Biochemist: A phenylalanine stands out at this site, set in a target loop and approached by both helices of a minibinder. The target is a putative bacterial acyl-CoA thioester hydrolase.

Target sequence: MENAKTVKQSQVETRDIVHPSDVNAYNFVFGGHLTSLLDKAACIAACTHSRRKVTTVSIDNVRFFKPATVGTILTIKASVNRAFNTSMEIGVKVLGIDPQVSWQPQIICHAYMTFVALDENGRPTPIPSIIPETEDEIRRYEEAGIRREAKKKLATALENK

Starting binder sequence: SGGSEEERAEAAATAAELRALMREVVASAHQQMRALQEQYEEAEREGNEKMRRYYKIMGEEQRVYLRRWAEEKFRAFGELIRALQ

Predicted starting complex, target first:
Amino acid sequence: MENAKTVKQSQVETRDIVHPSDVNAYNFVFGGHLTSLLDKAACIAACTHSRRKVTTVSIDNVRFFKPATVGTILTIKASVNRAFNTSMEIGVKVLGIDPQVSWQPQIICHAYMTFVALDENGRPTPIPSIIPETEDEIRRYEEAGIRREAKKKLATALENK
Amino acid sequence: SGGSEEERAEAAATAAELRALMREVVASAHQQMRALQEQYEEAEREGNEKMRRYYKIMGEEQRVYLRRWAEEKFRAFGELIRALQ
């Protein structure tokens, strides 16, 4: 029990609504606000899985699909895709419903975020592994490994230049 | 003992791990900005002026956000590394 947890045990869903203070001069949600919503939900998923304090070390494959305007109802979803030794990748997305346009949810943005678990001294610490149970969870688990290897290659390439 | 060779080796390994995380922060910032540029270019090729403008504005906002985010992470990880020494 102590060594592994399911993807479902890490799931987070929160709701919000776009207020006038959340939008930029162009009347759509600030990129920083959307990124903050993603980070908060992912942080909760990471904390829930690890039972540790965590910190974000990577915000990857961020895609913005649609602007969101005042009055849009936001749903933010997050879960752990894969745990590594001291880090984990969280899949996170924001869905929006603009009641004045359509009640059909539309994707606003998504990302994969990497969190590191920290002990009481602020040092990286081991965390439980993830047990993917559904085909989608297994696919996300495998893809997270691929993304991790690609990030390592990119980081090495950037340092060498 | 308390300042032993074993403690110094462990601190050095932790510092190396923290430095690797700092490299991931840089790589992540580059990847996000490239993804936004790609979305901008796709909107431009499609003639979608609304989304082209959206991605331009988002790129400007995210560039500022990611610079500050990376600076905060470097400061925080730097403090942890110094505490190990």
């Amino acid at each position: 029990m102590e060594n592994a947890k399911t993807v479902k045990q890490s799931q987070v869903e929160t709701r919000d609504i776009v207020h006038p203070s959340d939008v930029n001069a162009y009347n759509f949600v600030f990129g920083g606000h959307l990124t903050s919503l993603l980070d908060k939900a992912a942080c909760i998923a990471a904390c829930t899985h690890s039972r540790r304090k965590v910190t974000t070390v990577s915000i990857d494959n961020v895609r913005f699909f649609k602007p969101a305007t005042v009055g849009t109802i936001l749903t933010i979803k997050a879960s752990v895709n894969r745990a590594f030794n001291t880090s984990m990748e969280i899949g996170v997305k924001v869905l929006g419903i603009d009641p004045q346009v359509s009640w059909q949810p539309q994707i606003i943005c998504h990302a994969y975020m990497t969190f590191v678990a920290l002990d009481e001294n602020g040092r990286p610490t081991p965390i439980p592994s993830i047990i993917p149970e559904t085909e989608d969870e297994i696919r996300r688990y495998e893809e997270a490994g691929i993304r991790r290897e690609a990030k390592k290659k990119l980081a090495t390439a950037l340092e060498n230049k | 003992s308390g300042g032993s060779e074993e403690e110094r080796a462990e601190a050095a390994a932790t510092a190396a791990e923290l430095r690797a995380l700092m490299r991931e922060v840089v790589a992540s910032a580059h990847q996000q900005m490239r993804a936004l540029q790609e979305q901008y270019e796709e909107a431009e090729r499609e003639g979608n002026e609304k989304m082209r403008r959206y991605y331009k504005i988002m790129g400007e906002e995210q560039r500022v956000y990611l610079r500050r985010w990376a600076e905060e992470k470097f400061r925080a990880f730097g403090e942890l590394i110094r505490a190990l020494q």

How do they fit together?

Structural biologist: That residue is the target's Phe64. The binder also covers the target strand from Thr55 to Asp60, a helix beginning at Gly31 and a loop around Arg123. Every structure and outcome here is a model's prediction, with no binding measurements behind it.

Biochemist: We begin with valine in place of Leu80, on the binder's second helix, where leucine rests against the target's Gly122. What happens?

Structural biologist: The variant is expected to be a stronger binder, and it becomes the parent sequence. Valine keeps that contact, while binder Ser28 loses a hydrogen bond to target Asp60 and binder His30 leaves target Leu158. These contacts don't explain the gain.

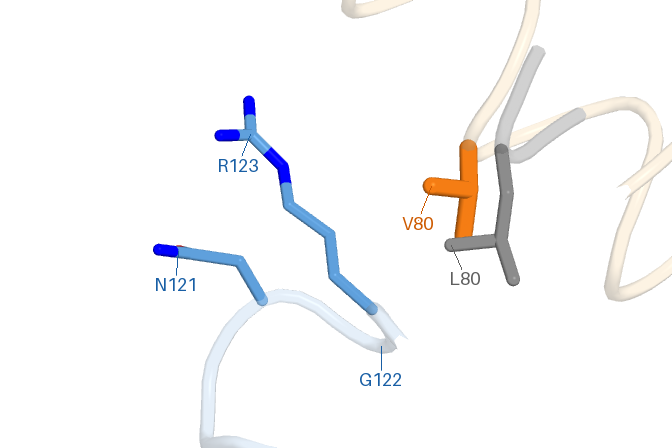
Valine in place of Leu80 near target Asn121, Gly122 and Arg123, with the old side chain gray, the new one orange and target residues blue. Only one of the repeated predictions is pictured each time, with dashes for its possible hydrogen bonds; the text goes by what most predictions agree on, which may be fewer bonds.

Biochemist: And glutamate in place of Val25, which meets the target's Val57 from the first helix?

Structural biologist: A far weaker binder is expected. Glutamate only grazes target Val57 and Ser58, and binder Glu24 shifts its salt bridge from target Lys151 to Arg148. A charge probably fits poorly against this nonpolar patch.

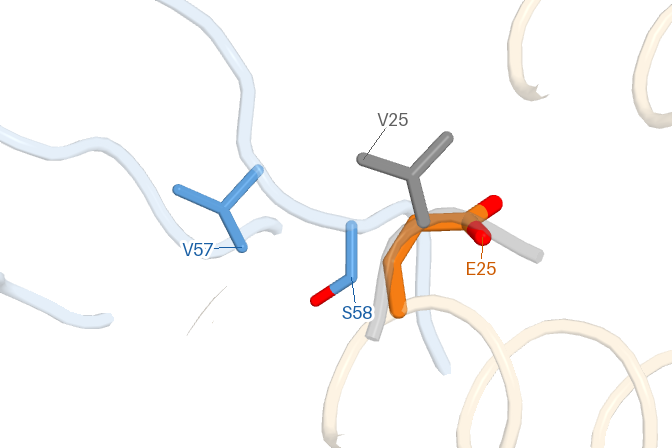
Glutamate in place of Val25, beside target Val57 and Ser58.

Biochemist: This round puts tyrosine in place of Ser28 and histidine in place of Phe77. Along the target strand, the serine touches Ser58 and hydrogen-bonds to the Ile59 backbone, while the phenylalanine covers Thr55 and Val57.

Structural biologist: That pair is expected to make a much weaker binder. Tyrosine lies against the strand without the hydrogen bond, and histidine just brushes target Thr55. Crowding at one position or lost nonpolar contact at the other could be responsible.

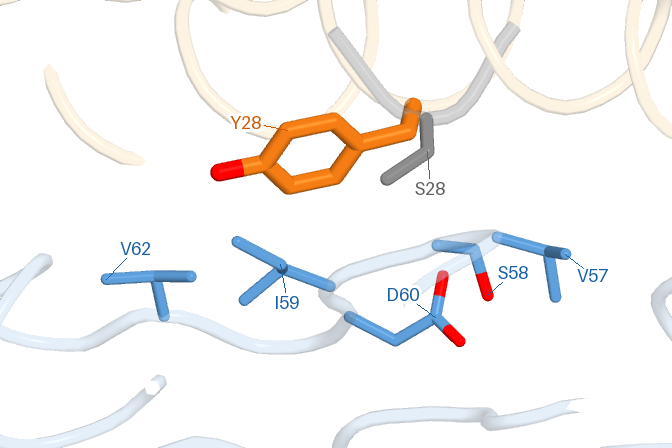
Tyrosine in place of Ser28, with target Ser58, Ile59 and Asp60.

Biochemist: What about alanine in place of Gln37, a first-helix residue with no lasting target contact?

Structural biologist: Predicted binding is about the same. Alanine doesn't engage the target either, which probably explains it. Edits that make no difference aren't carried forward.

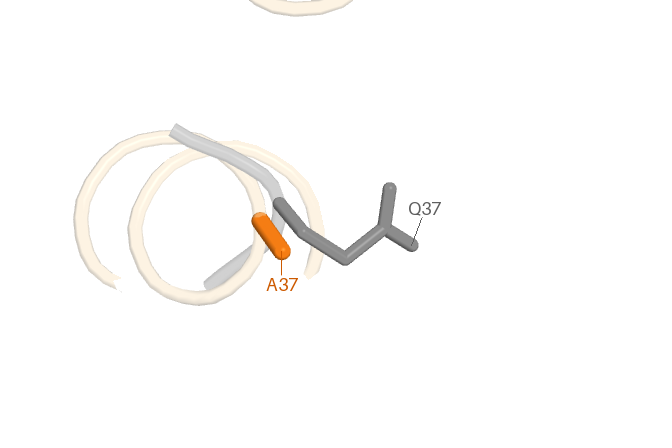
Alanine in place of Gln37, with no target residue near enough to draw.

Biochemist: Next come phenylalanine in place of Gln32 and leucine in place of Gln62. Gln32 touches target Val62. Gln62 contacts target Gly31 and Phe64 and hydrogen-bonds to Thr35 and the Gly32 backbone.

Structural biologist: This is expected to be a stronger binder, so both edits join Val80 in the parent sequence. The new ring reaches target Thr35, Ile59, Val62 and Phe64. Leucine gives up the hydrogen bonds but keeps the other contacts. Binder Gln39 gains a hydrogen bond to the target's Val62 backbone, and binder Glu42 a salt bridge to target Arg63. Filling a largely nonpolar hollow plausibly helps, though this round can't divide the credit.

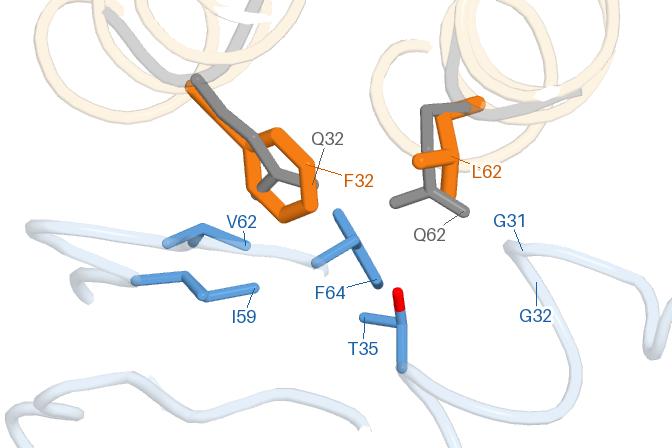
Phenylalanine in place of Gln32 and leucine in place of Gln62, among target Gly31, Thr35, Ile59, Val62 and Phe64.

Biochemist: Now take histidine in place of Arg23 and aspartate in place of Glu61. The arginine pairs with target Glu159; the glutamate touches target Phe30 and hydrogen-bonds to Asn24 and the Gly31 backbone.

Structural biologist: Expected binding hardly moves. Histidine loses the salt bridge. Aspartate lets go of target Asn24 but stays by Phe30 and bonds to the backbone of Gly31 and Gly32, so either acid seems to suit the start of that helix.

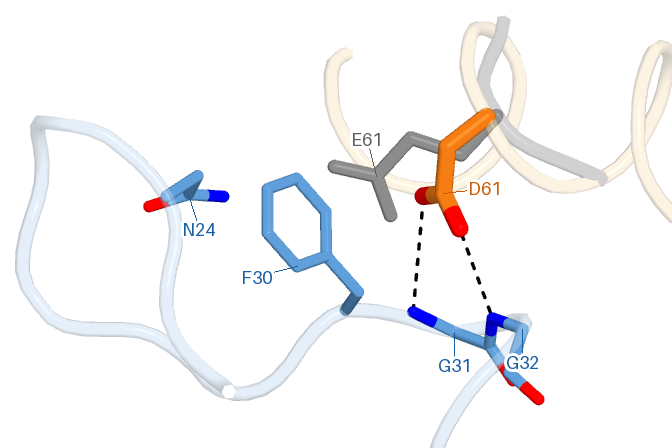
Aspartate in place of Glu61, with target Asn24, Phe30, Gly31 and Gly32.

Biochemist: How about isoleucine in place of Leu36, which touches target Phe64, with phenylalanine in place of Tyr54, which lies against target Phe28, Lys66 and Pro67?

Structural biologist: An equally strong binder is expected. Both keep those contacts, and the ring also reaches target Phe64. The tyrosine's hydroxyl looks dispensable.

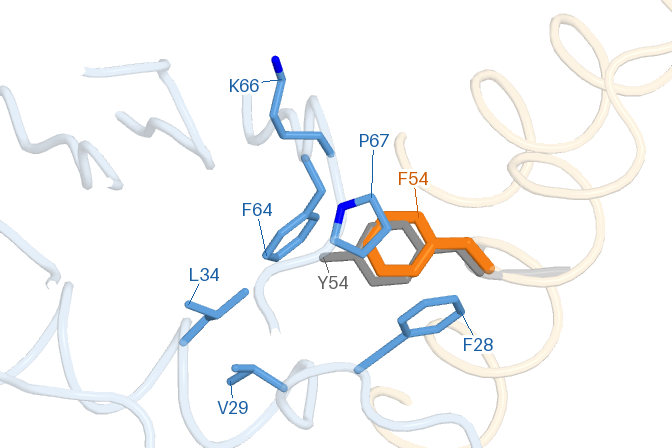
Phenylalanine in place of Tyr54, near target Phe28, Phe64, Lys66 and Pro67.

Biochemist: And methionine in place of Gln39? The glutamine leans on target Arg63 and hydrogen-bonds to the backbone on either side, at Val62 and Phe64.

Structural biologist: The prediction is essentially unchanged. Methionine loses those bonds but settles against target Arg63 and Phe64, which may compensate.

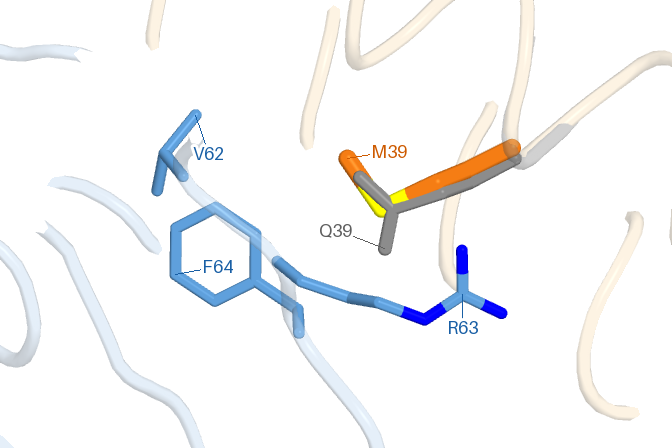
Methionine in place of Gln39, beside target Val62, Arg63 and Phe64.

Biochemist: What does aspartate in place of Glu24 do? That first-helix glutamate touches target Ser58 and forms a salt bridge with Lys151.

Structural biologist: It is expected to bind about as well as the parent sequence. The shorter acid only skims target Val57 and Ala155, suggesting that the salt bridge contributes little.

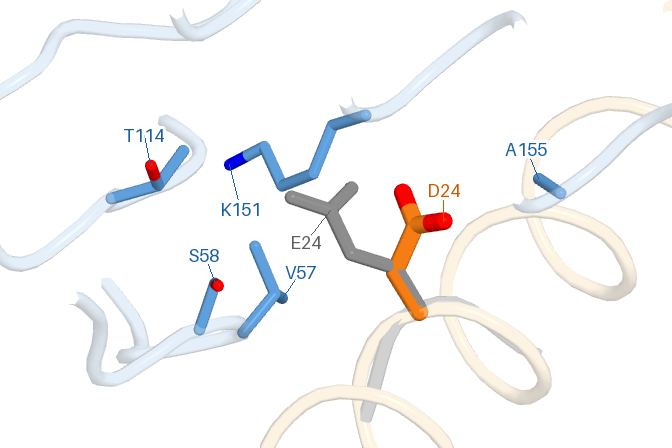
Aspartate in place of Glu24, with target Val57, Ser58, Lys151 and Ala155.

Biochemist: Consider leucine in place of Lys73 and valine in place of Leu84. The lysine hydrogen-bonds to target Thr55 and the Thr56 backbone, and Leu84 touches target Arg63.

Structural biologist: Neither a stronger nor a weaker binder is expected. Valine keeps its predecessor's contact, while the new leucine hardly reaches the strand. Binder Trp69 now bonds to the target's Thr56 backbone, perhaps offsetting the loss.

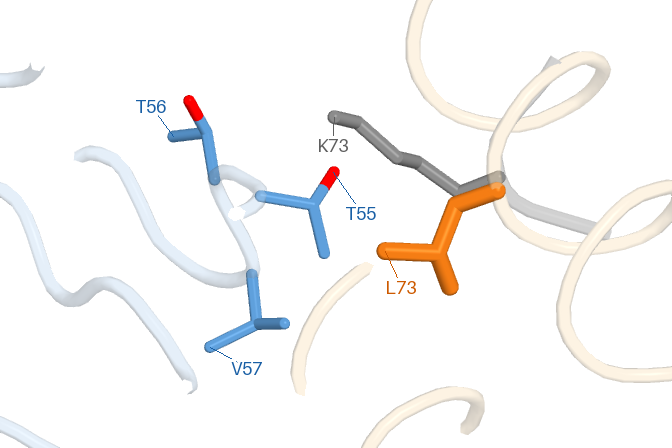
Leucine in place of Lys73, by target Thr55, Thr56 and Val57.

Biochemist: Methionine in place of Gln39 returns beside target Arg63, now with asparagine in place of Phe77, the ring over target Thr55 and Val57.

Structural biologist: The combination is expected to be a weaker binder. Methionine still touches target Arg63, but asparagine finds no stable partner, and binder Lys73 loses its backbone bond. Since methionine alone is neutral, removing the ring is the likely cause.

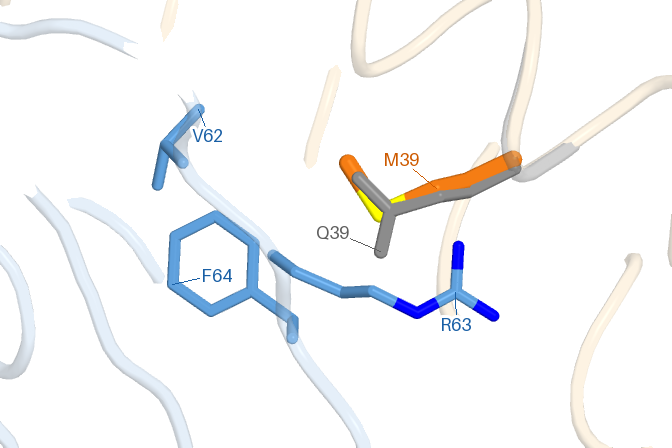
Methionine in place of Gln39, near target Val62, Arg63 and Phe64.

Biochemist: What of glutamine in place of Phe32, with phenylalanine in place of Tyr54? The former ring spans target Thr35, Ile59, Val62 and Phe64, and the tyrosine meets target Phe28, Lys66 and Pro67.

Structural biologist: Weaker binding is expected. Glutamine reaches only target Val62, and binder Glu42 loses its salt bridge, although binder Phe54 again adds target Phe64. That edit was tolerated alongside Ile36 in the binder, so I infer that losing Phe32's broad nonpolar contact does the damage.

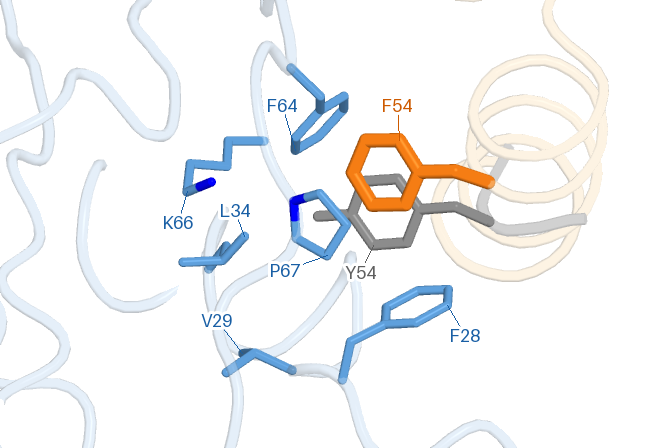
Phenylalanine in place of Tyr54, among target Phe28, Phe64, Lys66 and Pro67.

Biochemist: And tryptophan in place of Leu18, where the first helix meets target Pro124?

Structural biologist: It is expected to be a weaker binder. Tryptophan lies against target Leu118 and Gly122 instead, while binder Phe77 loses target Val57 and binder Val80 loses target Gly122. The bulky ring probably displaces its neighbours.

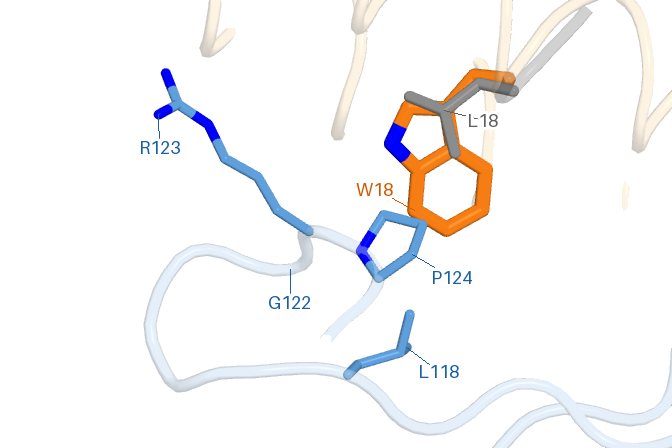
Tryptophan in place of Leu18, with target Leu118, Gly122 and Pro124.

Biochemist: How does aspartate in place of Gln39 fare, given glutamine's backbone bonds around target Arg63?

Structural biologist: Predicted strength stays level. Aspartate forms a salt bridge with that arginine while binder Glu42 loses its own, so one charge pair may simply replace another.

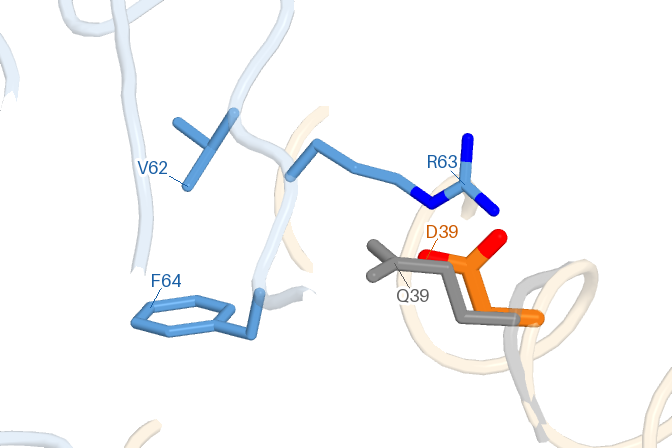
Aspartate in place of Gln39, beside target Val62, Arg63 and Phe64.

Biochemist: Then there is aspartate in place of Tyr54, the ring against target Phe28, Lys66 and Pro67.

Structural biologist: A comparable binder is expected. Aspartate retains only target Phe28, but binder Ile57 and Met58 now touch that residue too, possibly making up for the missing ring.

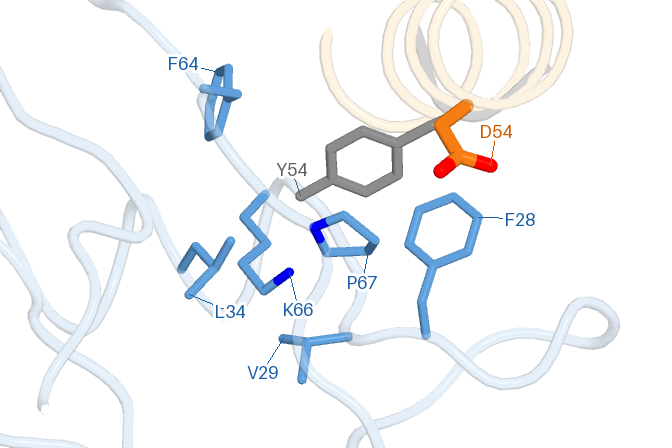
Aspartate in place of Tyr54, near target Phe28, Lys66 and Pro67.

Biochemist: What follows from histidine in place of Leu62, which contacts target Gly31 and Phe64?

Structural biologist: Modelled binding is much the same. Histidine preserves those contacts and hydrogen-bonds to target Thr35 and the Gly31 backbone. The bonds may just repay the cost of burying a polar group.

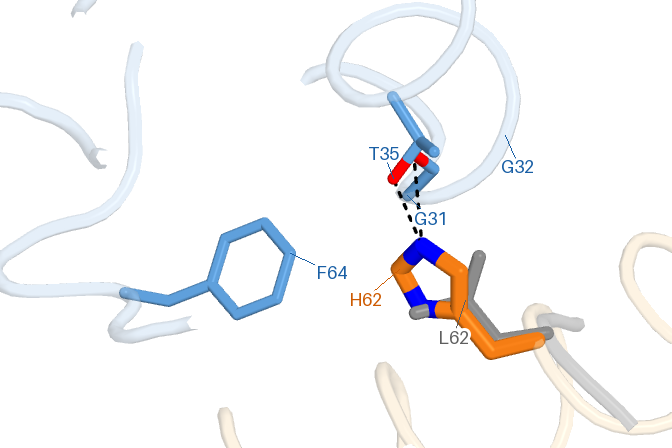
Histidine in place of Leu62, with target Gly31, Thr35 and Phe64.

Biochemist: Another round has glutamate in place of Lys50 and phenylalanine in place of Tyr54. Lysine only brushes target Phe28 and Pro67, both of which the tyrosine contacts.

Structural biologist: No real change in binding is expected. Glutamate makes no lasting contact, and phenylalanine once more adds target Phe64. The charge reversal is probably too peripheral to matter.

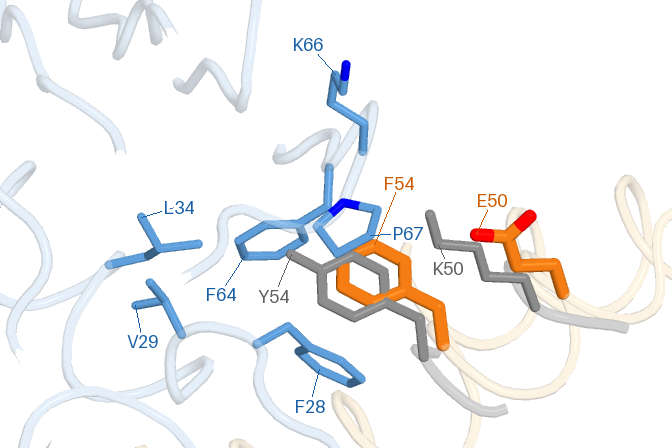
Glutamate in place of Lys50 and phenylalanine in place of Tyr54, near target Phe28, Phe64 and Pro67.

Biochemist: And lysine in place of Leu62, by target Gly31 and Phe64, together with tyrosine in place of Phe77, over target Thr55 and Val57?

Structural biologist: That variant is expected to be a far weaker binder. Lysine bonds to target Thr35 and the Gly31 backbone but leaves Phe64. Tyrosine keeps only target Thr55, and binder Trp69 loses target Ile59. A buried charge, an awkward hydroxyl or both could explain it.

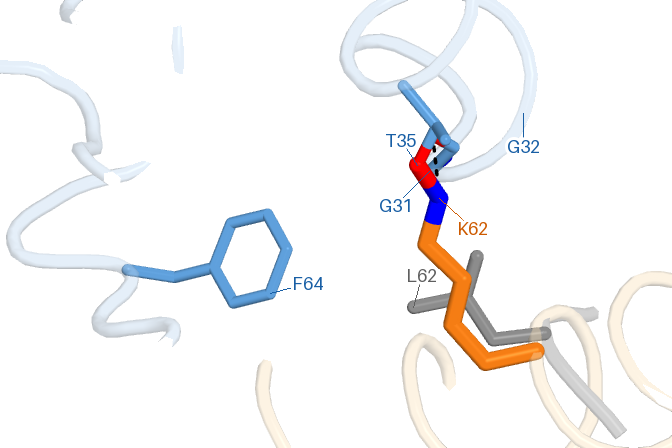
Lysine in place of Leu62, with target Gly31, Thr35 and Phe64.

Biochemist: Which design ranks highest overall?

Structural biologist: The one carrying Val80, Phe32 and Leu62. It is expected to be a far stronger binder than the start, and its interface is confidently predicted.

Final binder sequence: SGGSEEERAEAAATAAELRALMREVVASAHQFMRALQEQYEEAEREGNEKMRRYYKIMGEELRVYLRRWAEEKFRAFGEVIRALQ

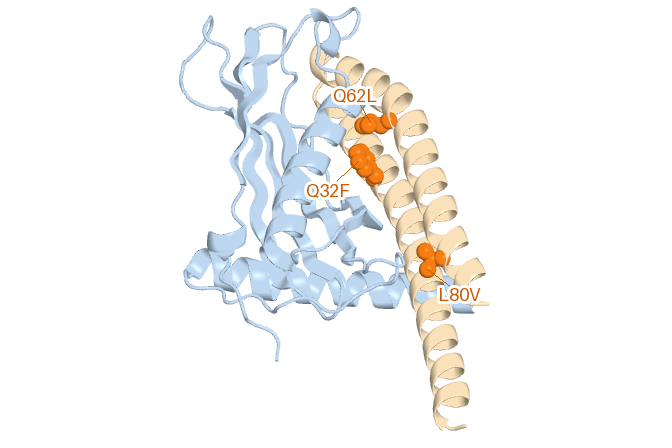
The whole final complex, with the target pale blue, the binder pale orange and side chains that differ from the start as orange spheres.

Biochemist: So what does this target want from a binder?

Structural biologist: The predictions favor nonpolar side chains fitted over the target's Val57, Ile59 and Phe64. On the binder, that means valine at 25 and, judging from paired edits, phenylalanine at 32 and 77. Leucine or histidine serves at 62. By the target's Gly122 loop, modest size is favored, with leucine at binder position 18 and valine at 80. Binder Trp69 and Tyr55 also line the interface, though no edit tests them.

Binder positions 24, 37, 39 and 54 tolerate the substitutions tried, and peripheral salt bridges seem to count for little. The predictions argue against glutamate at 25 and tryptophan at 18. Every variant with a more polar residue at 77 also fares worse, and tyrosine at 28 and lysine at 62 are best avoided, although each appears only alongside an edit at 77.